# A nanobody against a MarR family regulator

The target is a DNA-binding MarR family transcriptional regulator from Verrucomicrobiota, possibly one domain of it. Its site is mostly helical, with alanines and larger hydrophobic residues among charged side chains.

Target sequence: MMPNRRPISKSQYESLAAFRFSLRKFLRFSEEAAGAAGLTPQQHQALLAIKGFPGRDYVTIGELAERLQIKHHSAVGLVDRLVLEKLVQRVASAEDRRCVNIRLTSRGEAVLEELSALHREQLRRIGPELSTLLQGLGQ

Starting nanobody sequence: DVQLVESGGGVVQPGGSLRLSCVASGYISRFFATGWYRQAPGKEREKVAHILLRGFTNYADSAKGRFTISRDESKNTVYLQMNSLRPEDTAAYYCRALDMDNGRTYWGQGTLVTVSS

Backbone model:
Amino acid sequence: MMPNRRPISKSQYESLAAFRFSLRKFLRFSEEAAGAAGLTPQQHQALLAIKGFPGRDYVTIGELAERLQIKHHSAVGLVDRLVLEKLVQRVASAEDRRCVNIRLTSRGEAVLEELSALHREQLRRIGPELSTLLQGLGQ
Amino acid sequence: DVQLVESGGGVVQPGGSLRLSCVASGYISRFFATGWYRQAPGKEREKVAHILLRGFTNYADSAKGRFTISRDESKNTVYLQMNSLRPEDTAAYYCRALDMDNGRTYWGQGTLVTVSS
């Protein structure tokens, strides 16, 4: 695809700025909601990565690290803190009892359900605006 | 404009109980989280408890087992039931609400709780 050689229009600058503003507002909302629930943003994303893992609702440490794009030792530390907060638990693998799976506790599922419902509602409110802004940029 | 009005503060002996109320203008269900903070003289404001829109609650360690946050949507009110009060609970208590519609945080003016020995 050949690059568009035309200068960026005023309306395109306005659309890019509005998109970034809407995204920043959504991210601030997400951080405040997680904080109100007693979670860091990374803890919230870890719970979602576990529950939302394709095809199952548990992960290994390595899979969590990959999904969060963090180093393995950072994922170990994150899991340790989540266990301390009683949001996740380590469960021995049925196939190899020396291997450990990470699952949500019922408290972890409850907080994730609450946060997920809040995020779904916020996306429903801002989604049409974001779609309009993206369409404007496709001109 | 959103207004939050706290009440229920006062002077109580150690071991006593108080129930704080926070009445919101408009519908309290517009807030994705409502909660209580406190600030003792010379100290930073600290979280006490939050209740989220679907009822999930979170407490500071200092409040667990003694304080209970609850919500009554029919009265547009959030409560903090404080039991087994201690002198270190003496503070100004502030209601906080986080608005789903515009993402803003609102604060009440505060209600004073004094636990005197």
């Amino acid at each position: 695809m050949m690059p568009n050689r035309r200068p960026i229009s005023k309306s395109q600058y306005e659309s890019l700025a509005a998109f970034r503003f809407s995204l920043r507002k959504f991210l601030r909302f997400s951080e405040e909601a997680a904080g109100a629930a007693g979670l860091t943003p990374q803890q919230h994303q870890a719970l979602l990565a576990i529950k939302g893992f394709p095809g199952r609702d548990y992960v290994t440490i390595g899979e969590l690290a990959e999904r969060l794009q963090i180093k393995h030792h950072s994922a170990v530390g994150l899991v340790d803190r989540l266990v301390l907060e009683k949001l996740v638990q380590r469960v021995a693998s049925a196939e190899d009892r020396r291997c450990v799976n990470i699952r949500l506790t019922s408290r972890g599922e409850a907080v994730l359900e609450e946060l997920s419902a809040l995020h779904r509602e916020q996306l429903r409110r801002i989604g049409p605006e974001l779609s309009t802004l993206l369409q404007g940029l496709g001109q | 404009d959103v207004q939050l009005v706290e009440s229920g503060g006062g002077v109580v002996q150690p071991g006593g109980s108080l129930r704080l109320s926070c009445v919101a203008s408009g519908y309290i269900s517009r807030f994705f989280a409502t909660g209580w903070y406190r600030q003792a003289p010379g100290k930073e404001r600290e979280k006490v408890a939050h209740i989220l829109l679907r009822g999930f609650t979170n407490y500071a360690d200092s409040a667990k087992g003694r304080f209970t946050i609850s919500r009554d949507e029919s009265k547009n009110t959030v409560y903090l039931q404080m039991n087994s009060l201690r002198p270190e609970d003496t503070a100004a208590y502030y209601c906080r609400a986080l608005d789903m519609d515009n993402g803003r945080t609102y604060w009440g003016q505060g209600t004073l709780v004094t636990v005197s020995s």

All structures and binding outcomes here were computed, and none was measured. Numbering is sequential along each chain, not an antibody scheme. Each trial made replacements in the reference, meaning the best nanobody so far, and only predicted improvements were carried forward.

## The hydrophobic patch and its rim

Trial 1 combined F32D in CDR1 with M100Q in CDR3. F32 had touched target F29, E32, A33 and L118, and M100 target E121 and R125. The variant seemed, in prediction, to bind less strongly than the reference. D32 kept only target F29 and L118, and Q100 only R125. Lost hydrophobic packing at either position could explain this.

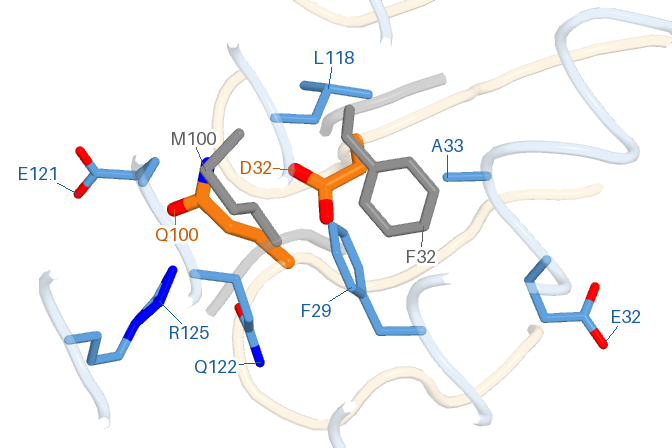
F32D and M100Q near target F29, L118, E121 and R125, with old side chains gray, new ones orange and target residues blue. The close-ups each come from a single predicted structure, whose polar contacts are dashed; the description keeps to bonds found in a majority of the models.

Trial 2 made L52Q in CDR2, where leucine had rested against target A36, A37 and E114. The prediction was that the binder may well bind far less avidly. No reliable pose emerged. A polar amide probably suits these alanines poorly, since their methyl groups offer no hydrogen bonds.

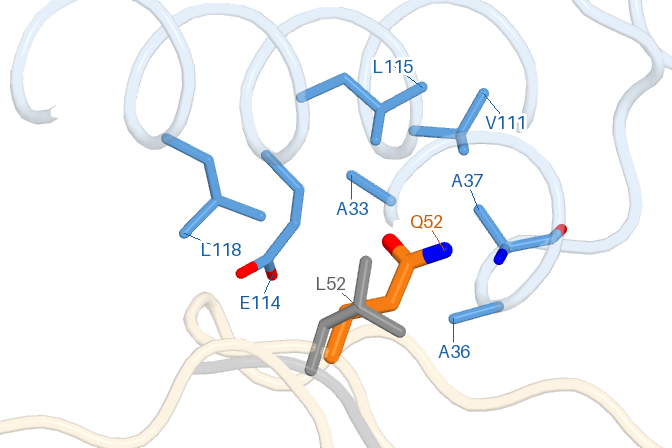
L52Q laid onto the reference pose, near target A36, A37 and E114.

Trial 3 made F32L, replacing the ring that lay against target F29, E32, A33 and L118. The predicted result was far worse binding. The variant could not be placed confidently, suggesting that hydrophobicity alone does not substitute for the ring's size and flat shape.

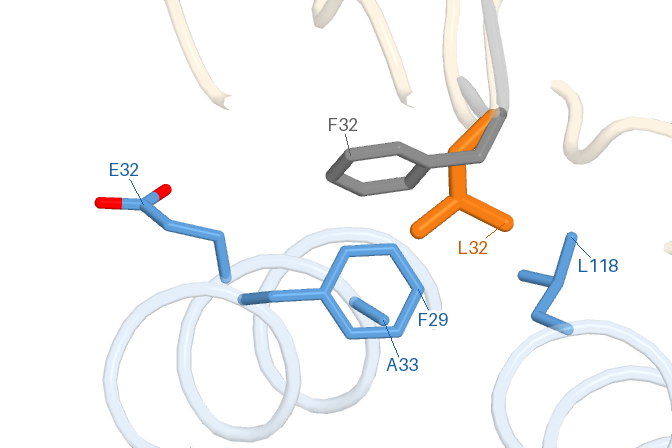
F32L laid onto the reference pose, near target F29, E32, A33 and L118.

Trial 4 paired N58D in CDR2 with G103N in CDR3. N58 had touched target A37, while G103 had no steady partner. With both, predicted binding improved, and the variant became the reference. D58 kept its contact and formed a salt bridge with target R107, while N103 met target F29. Either addition could have helped.

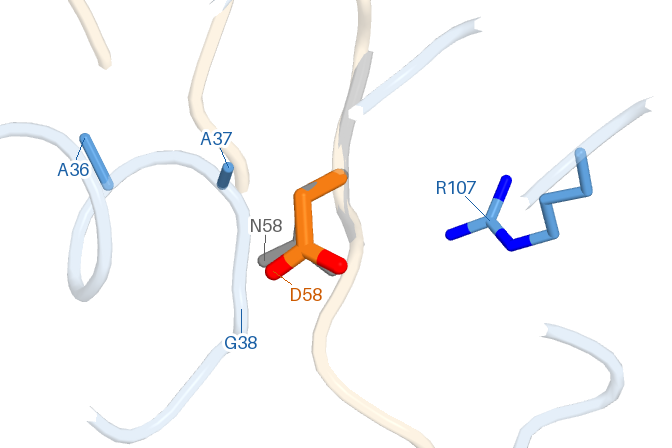
N58D near target A37 and R107.

Trial 5 combined F32N with F56L in CDR2. F32 had occupied the patch around target F29 and L118, while F56 had covered target A37, A110, V111 and E114. Modelled binding appeared far weaker than the reference's. No dependable pose was found, and the cost of losing each ring could not be separated.

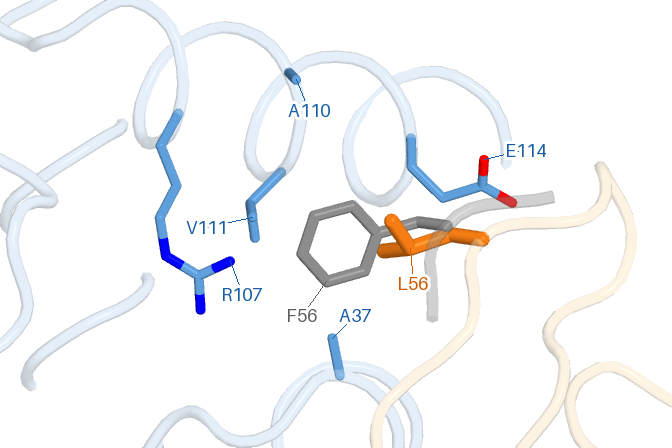
F56L near target A37, A110, V111 and E114.

Trial 6 made F32R, at the ring touching target F29, E32, A33 and L118. The binder was expected to bind far less avidly. Arginine retained target F29 and L118 but formed no salt bridge with E32, while binder F56 gained target R107. A flexible, charged side chain probably fits this largely nonpolar patch poorly.

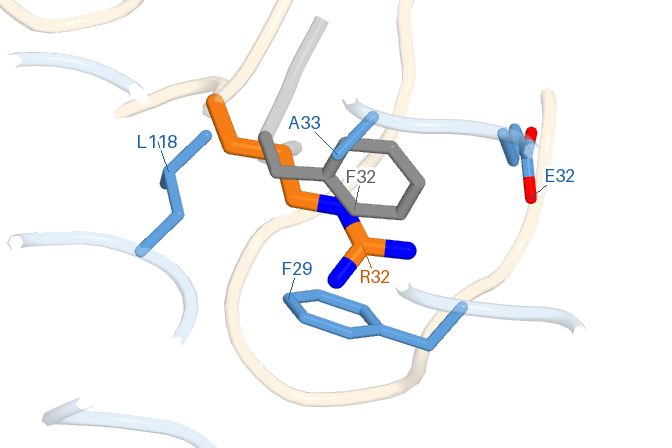
F32R near target F29, E32 and L118.

Trial 7 joined F32I, on that same patch, with D58Q, where aspartate had touched target A37 and paired with R107. This variant was predicted to bind worse. I32 kept only target F29 and A33, while Q58 touched target A37 and G38 and hydrogen-bonded to R107. Reduced packing at binder position 32 was a plausible cause, though not isolated.

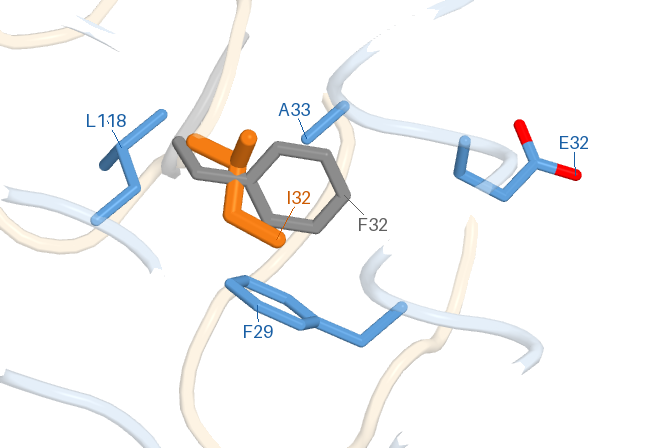
F32I near target F29, E32, A33 and L118.

Trial 8 combined A33W in CDR1 with G55F in CDR2. Binder A33 had grazed target A36, and the G55 backbone had hydrogen-bonded to target E114. With these replacements, computed binding weakened sharply. The pose was uncertain; either bulky ring may have crowded the interface, or the loop may have needed glycine's flexibility.

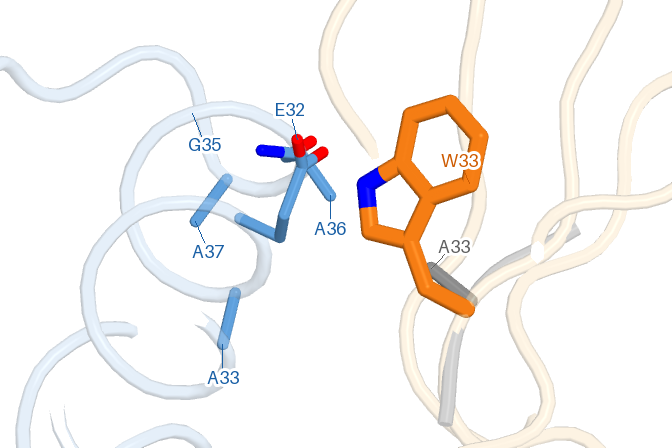
A33W laid onto the reference pose, near target G35, A36 and A37.

## The charged edges

Trial 9 made D58S, replacing the aspartate that touched target A37 and paired with R107. The variant seemed, as modelled, to bind about as strongly as the reference. Serine only brushed target R107, so the salt bridge apparently contributed little.

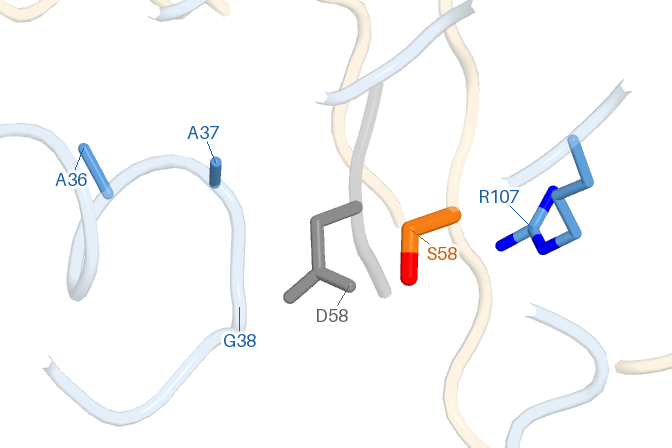
D58S near target A37 and R107.

Trial 10 made D58G, removing the same side chain from beside target A37 and R107. By the prediction, the binder may well bind just as before. Glycine scarcely reached target R107. Binder F32 shifted from target F29 and E32 to E114 and L115, and binder H50 left target A36, whose backbone bonded to binder K47. The tolerance at position 58 hinted that G103N mattered in trial 4, although it was never tried alone.

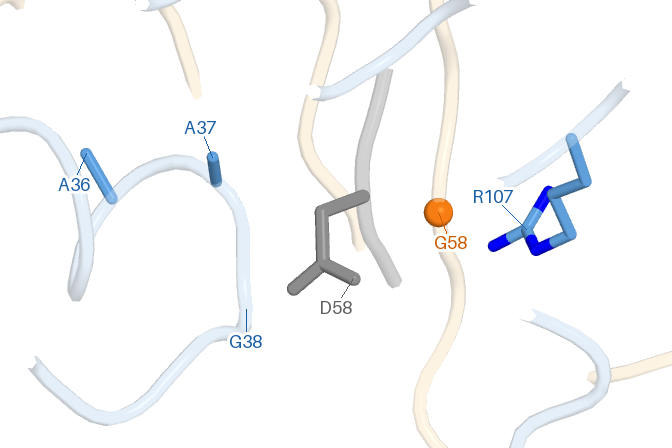
D58G near target A36, A37 and R107.

Trial 11 made M100D, where methionine had lain against target E121 and R125. Here the computed answer was far worse binding. No trustworthy pose resulted. Aspartate would shorten the side chain and bring negative charge near target E121, a likely source of repulsion.

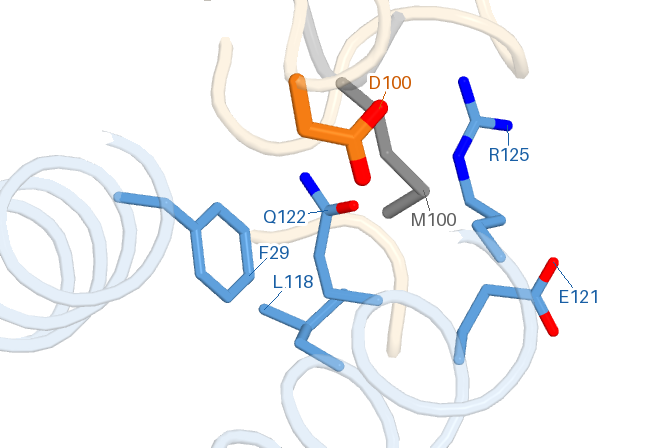
M100D laid onto the reference pose, near target L118, E121 and R125.

Trial 12 combined G55H and F56H. Both old residues had hydrogen-bonded through their backbones to target E114, and F56 had covered target A37, A110, V111 and E114. With the histidines, predicted binding weakened greatly. H55 lost its hydrogen bond, while H56 kept its own but lost target A110. A disturbed turn or a more polar ring could have been responsible.

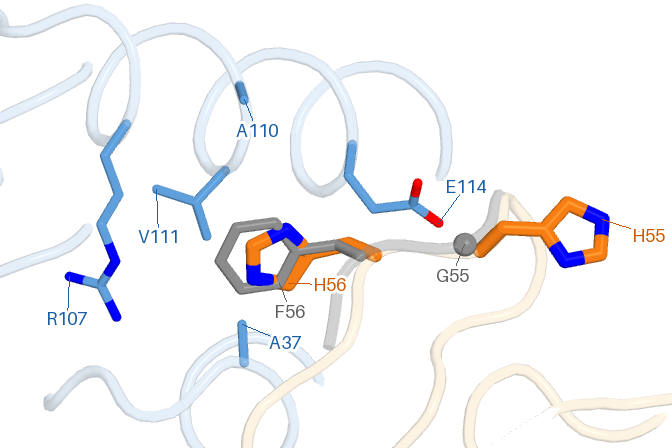
G55H and F56H near target A37, A110, V111 and E114.

## The CDR loops across the helical face

Trial 13 made L98W in CDR3, where leucine had only skimmed target E32 and A36. The modelled variant seemed to bind more strongly, and it became the reference. Tryptophan spread over target F29, E32, A33, A36 and L118. Binder F32 traded target F29, E32 and A33 for E114 and L115, and binder A33 settled against target A36. The broad indole probably filled space that leucine had left open.

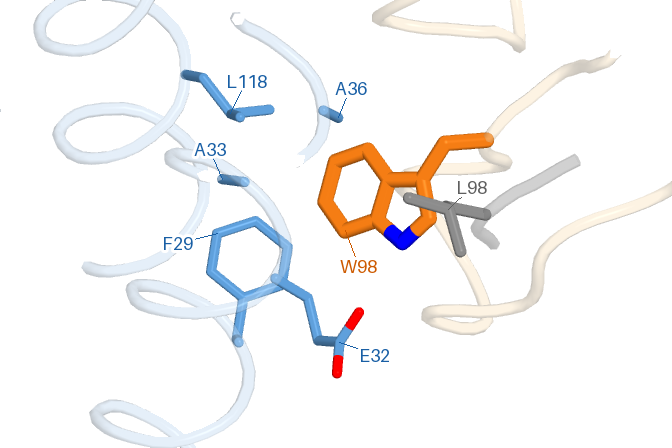
L98W near target F29, E32, A33, A36 and L118.

Trial 14 paired F56V with D99N in CDR3. F56 had touched target R107, A110, V111 and E114, while D99 had no lasting contact. The binder was expected to bind much as before. V56 kept target A110 and E114, including the backbone bond, and N99 remained unengaged. Binder R30 gained a salt bridge with target E121, while binder H50 lost its bond to the target A37 backbone. These changes may have been minor or offsetting.

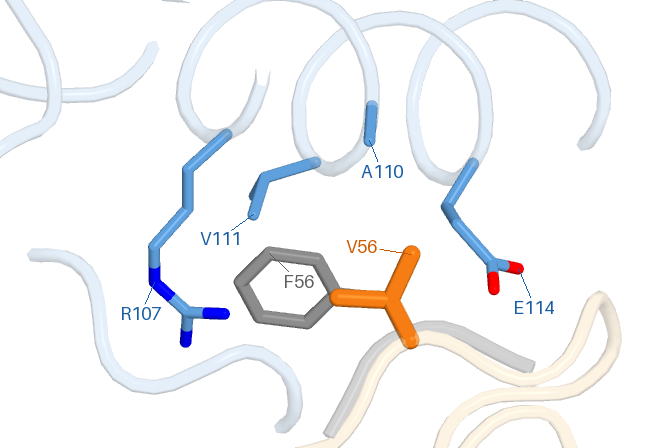
F56V near target R107, A110, V111 and E114.

Trial 15 made F56V alone, replacing the ring against target R107, A110, V111 and E114. Predicted binding came out about the same. Valine again held target A110 and E114, and binder H50 again lost its bond. In this reference, the backbone bond and modest nonpolar packing at position 56 apparently sufficed.

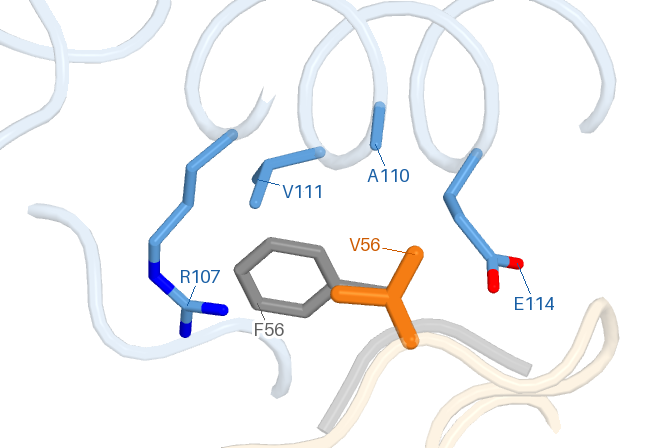
F56V beside target R107, A110, V111 and E114.

Trial 16 made F32M, where the ring now lay against target E114, L115 and L118. With methionine, computed binding weakened sharply. M32 only grazed target L118, and backbone bonds were lost from binder G55 and F56 to target E114 and from binder T57 to target R107. Binder R30, D61 and R96 gained polar contacts with target E121, K86 and G35, respectively. The ring may therefore help seat CDR2.

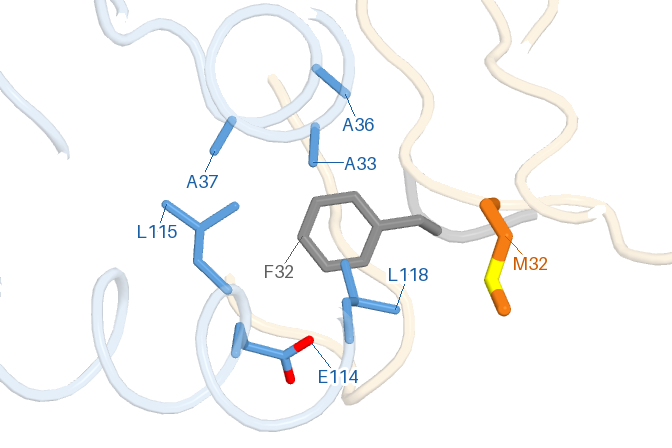
F32M near target E114, L115 and L118.

Trial 17 made T57I in CDR2, where the backbone had hydrogen-bonded to target R107. The variant appeared to match the reference in predicted strength. Isoleucine kept that bond, suggesting that the side chain mattered little.

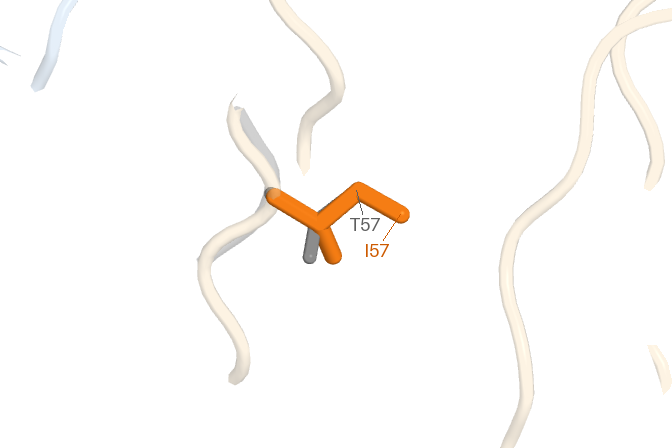
T57I, with no target residue close enough to be drawn.

Trial 18 combined M100R and D101F in CDR3. M100 had touched target L118, and D101 had formed a salt bridge with target R125. The prediction was that the binder may well bind more avidly, and both replacements were kept. R100 retained target L118 and added packing and a salt bridge with E121. F101 lay against target R125, and binder R54 gained target A117. Charge pairing and ring contact with arginine could both have helped, but neither was isolated.

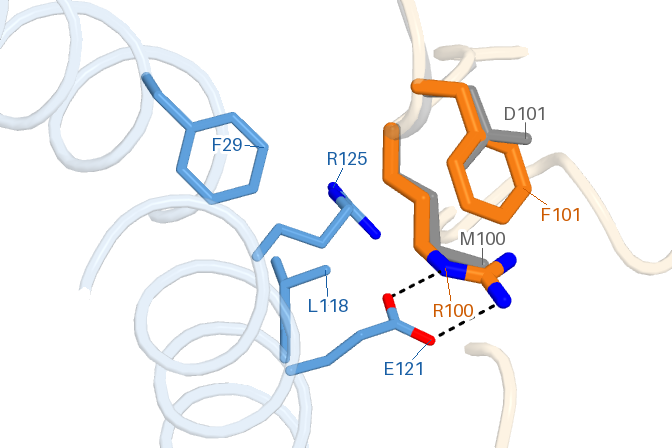
M100R and D101F near target L118, E121 and R125.

## The whole interface

The best design came from trial 18 and carried N58D, L98W, M100R, D101F and G103N. It was predicted to bind far better than the start, with a confidently modelled interface.

Final nanobody sequence: DVQLVESGGGVVQPGGSLRLSCVASGYISRFFATGWYRQAPGKEREKVAHILLRGFTDYADSAKGRFTISRDESKNTVYLQMNSLRPEDTAAYYCRAWDRFNNRTYWGQGTLVTVSS

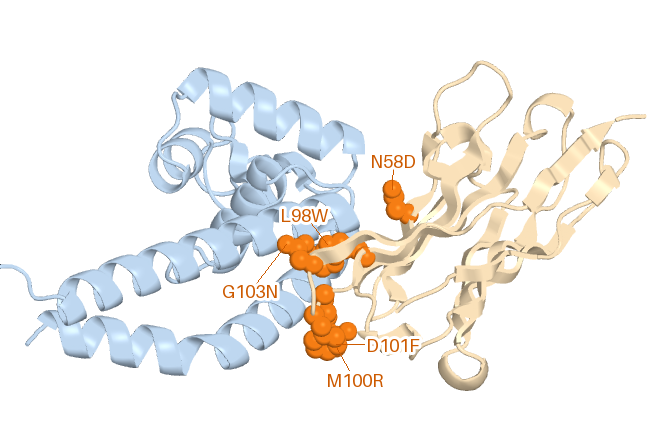
The final complex, with the target pale blue, the binder pale orange and side chains that differ from the start as orange spheres.

The predictions favored an aromatic core on the binder: tryptophan at 98 over target F29, A33, A36 and L118, and phenylalanine at 32 against target E114, L115 and L118. In CDR2, they favored leucine at 52 and a glycine-containing turn from 53 to 56 that offers its backbone to target E114. At the edge, they favored arginine at 100 facing target E121 together with phenylalanine at 101 against target R125.

Binder position 56 tolerated valine, 57 isoleucine, and 58 serine or glycine. The predictions argued against replacing binder F32, even with leucine or methionine, and against a polar residue at 52 or an acid at 100. Bulk at binder positions 33 and 55 also looked risky, although that evidence came only from paired replacements.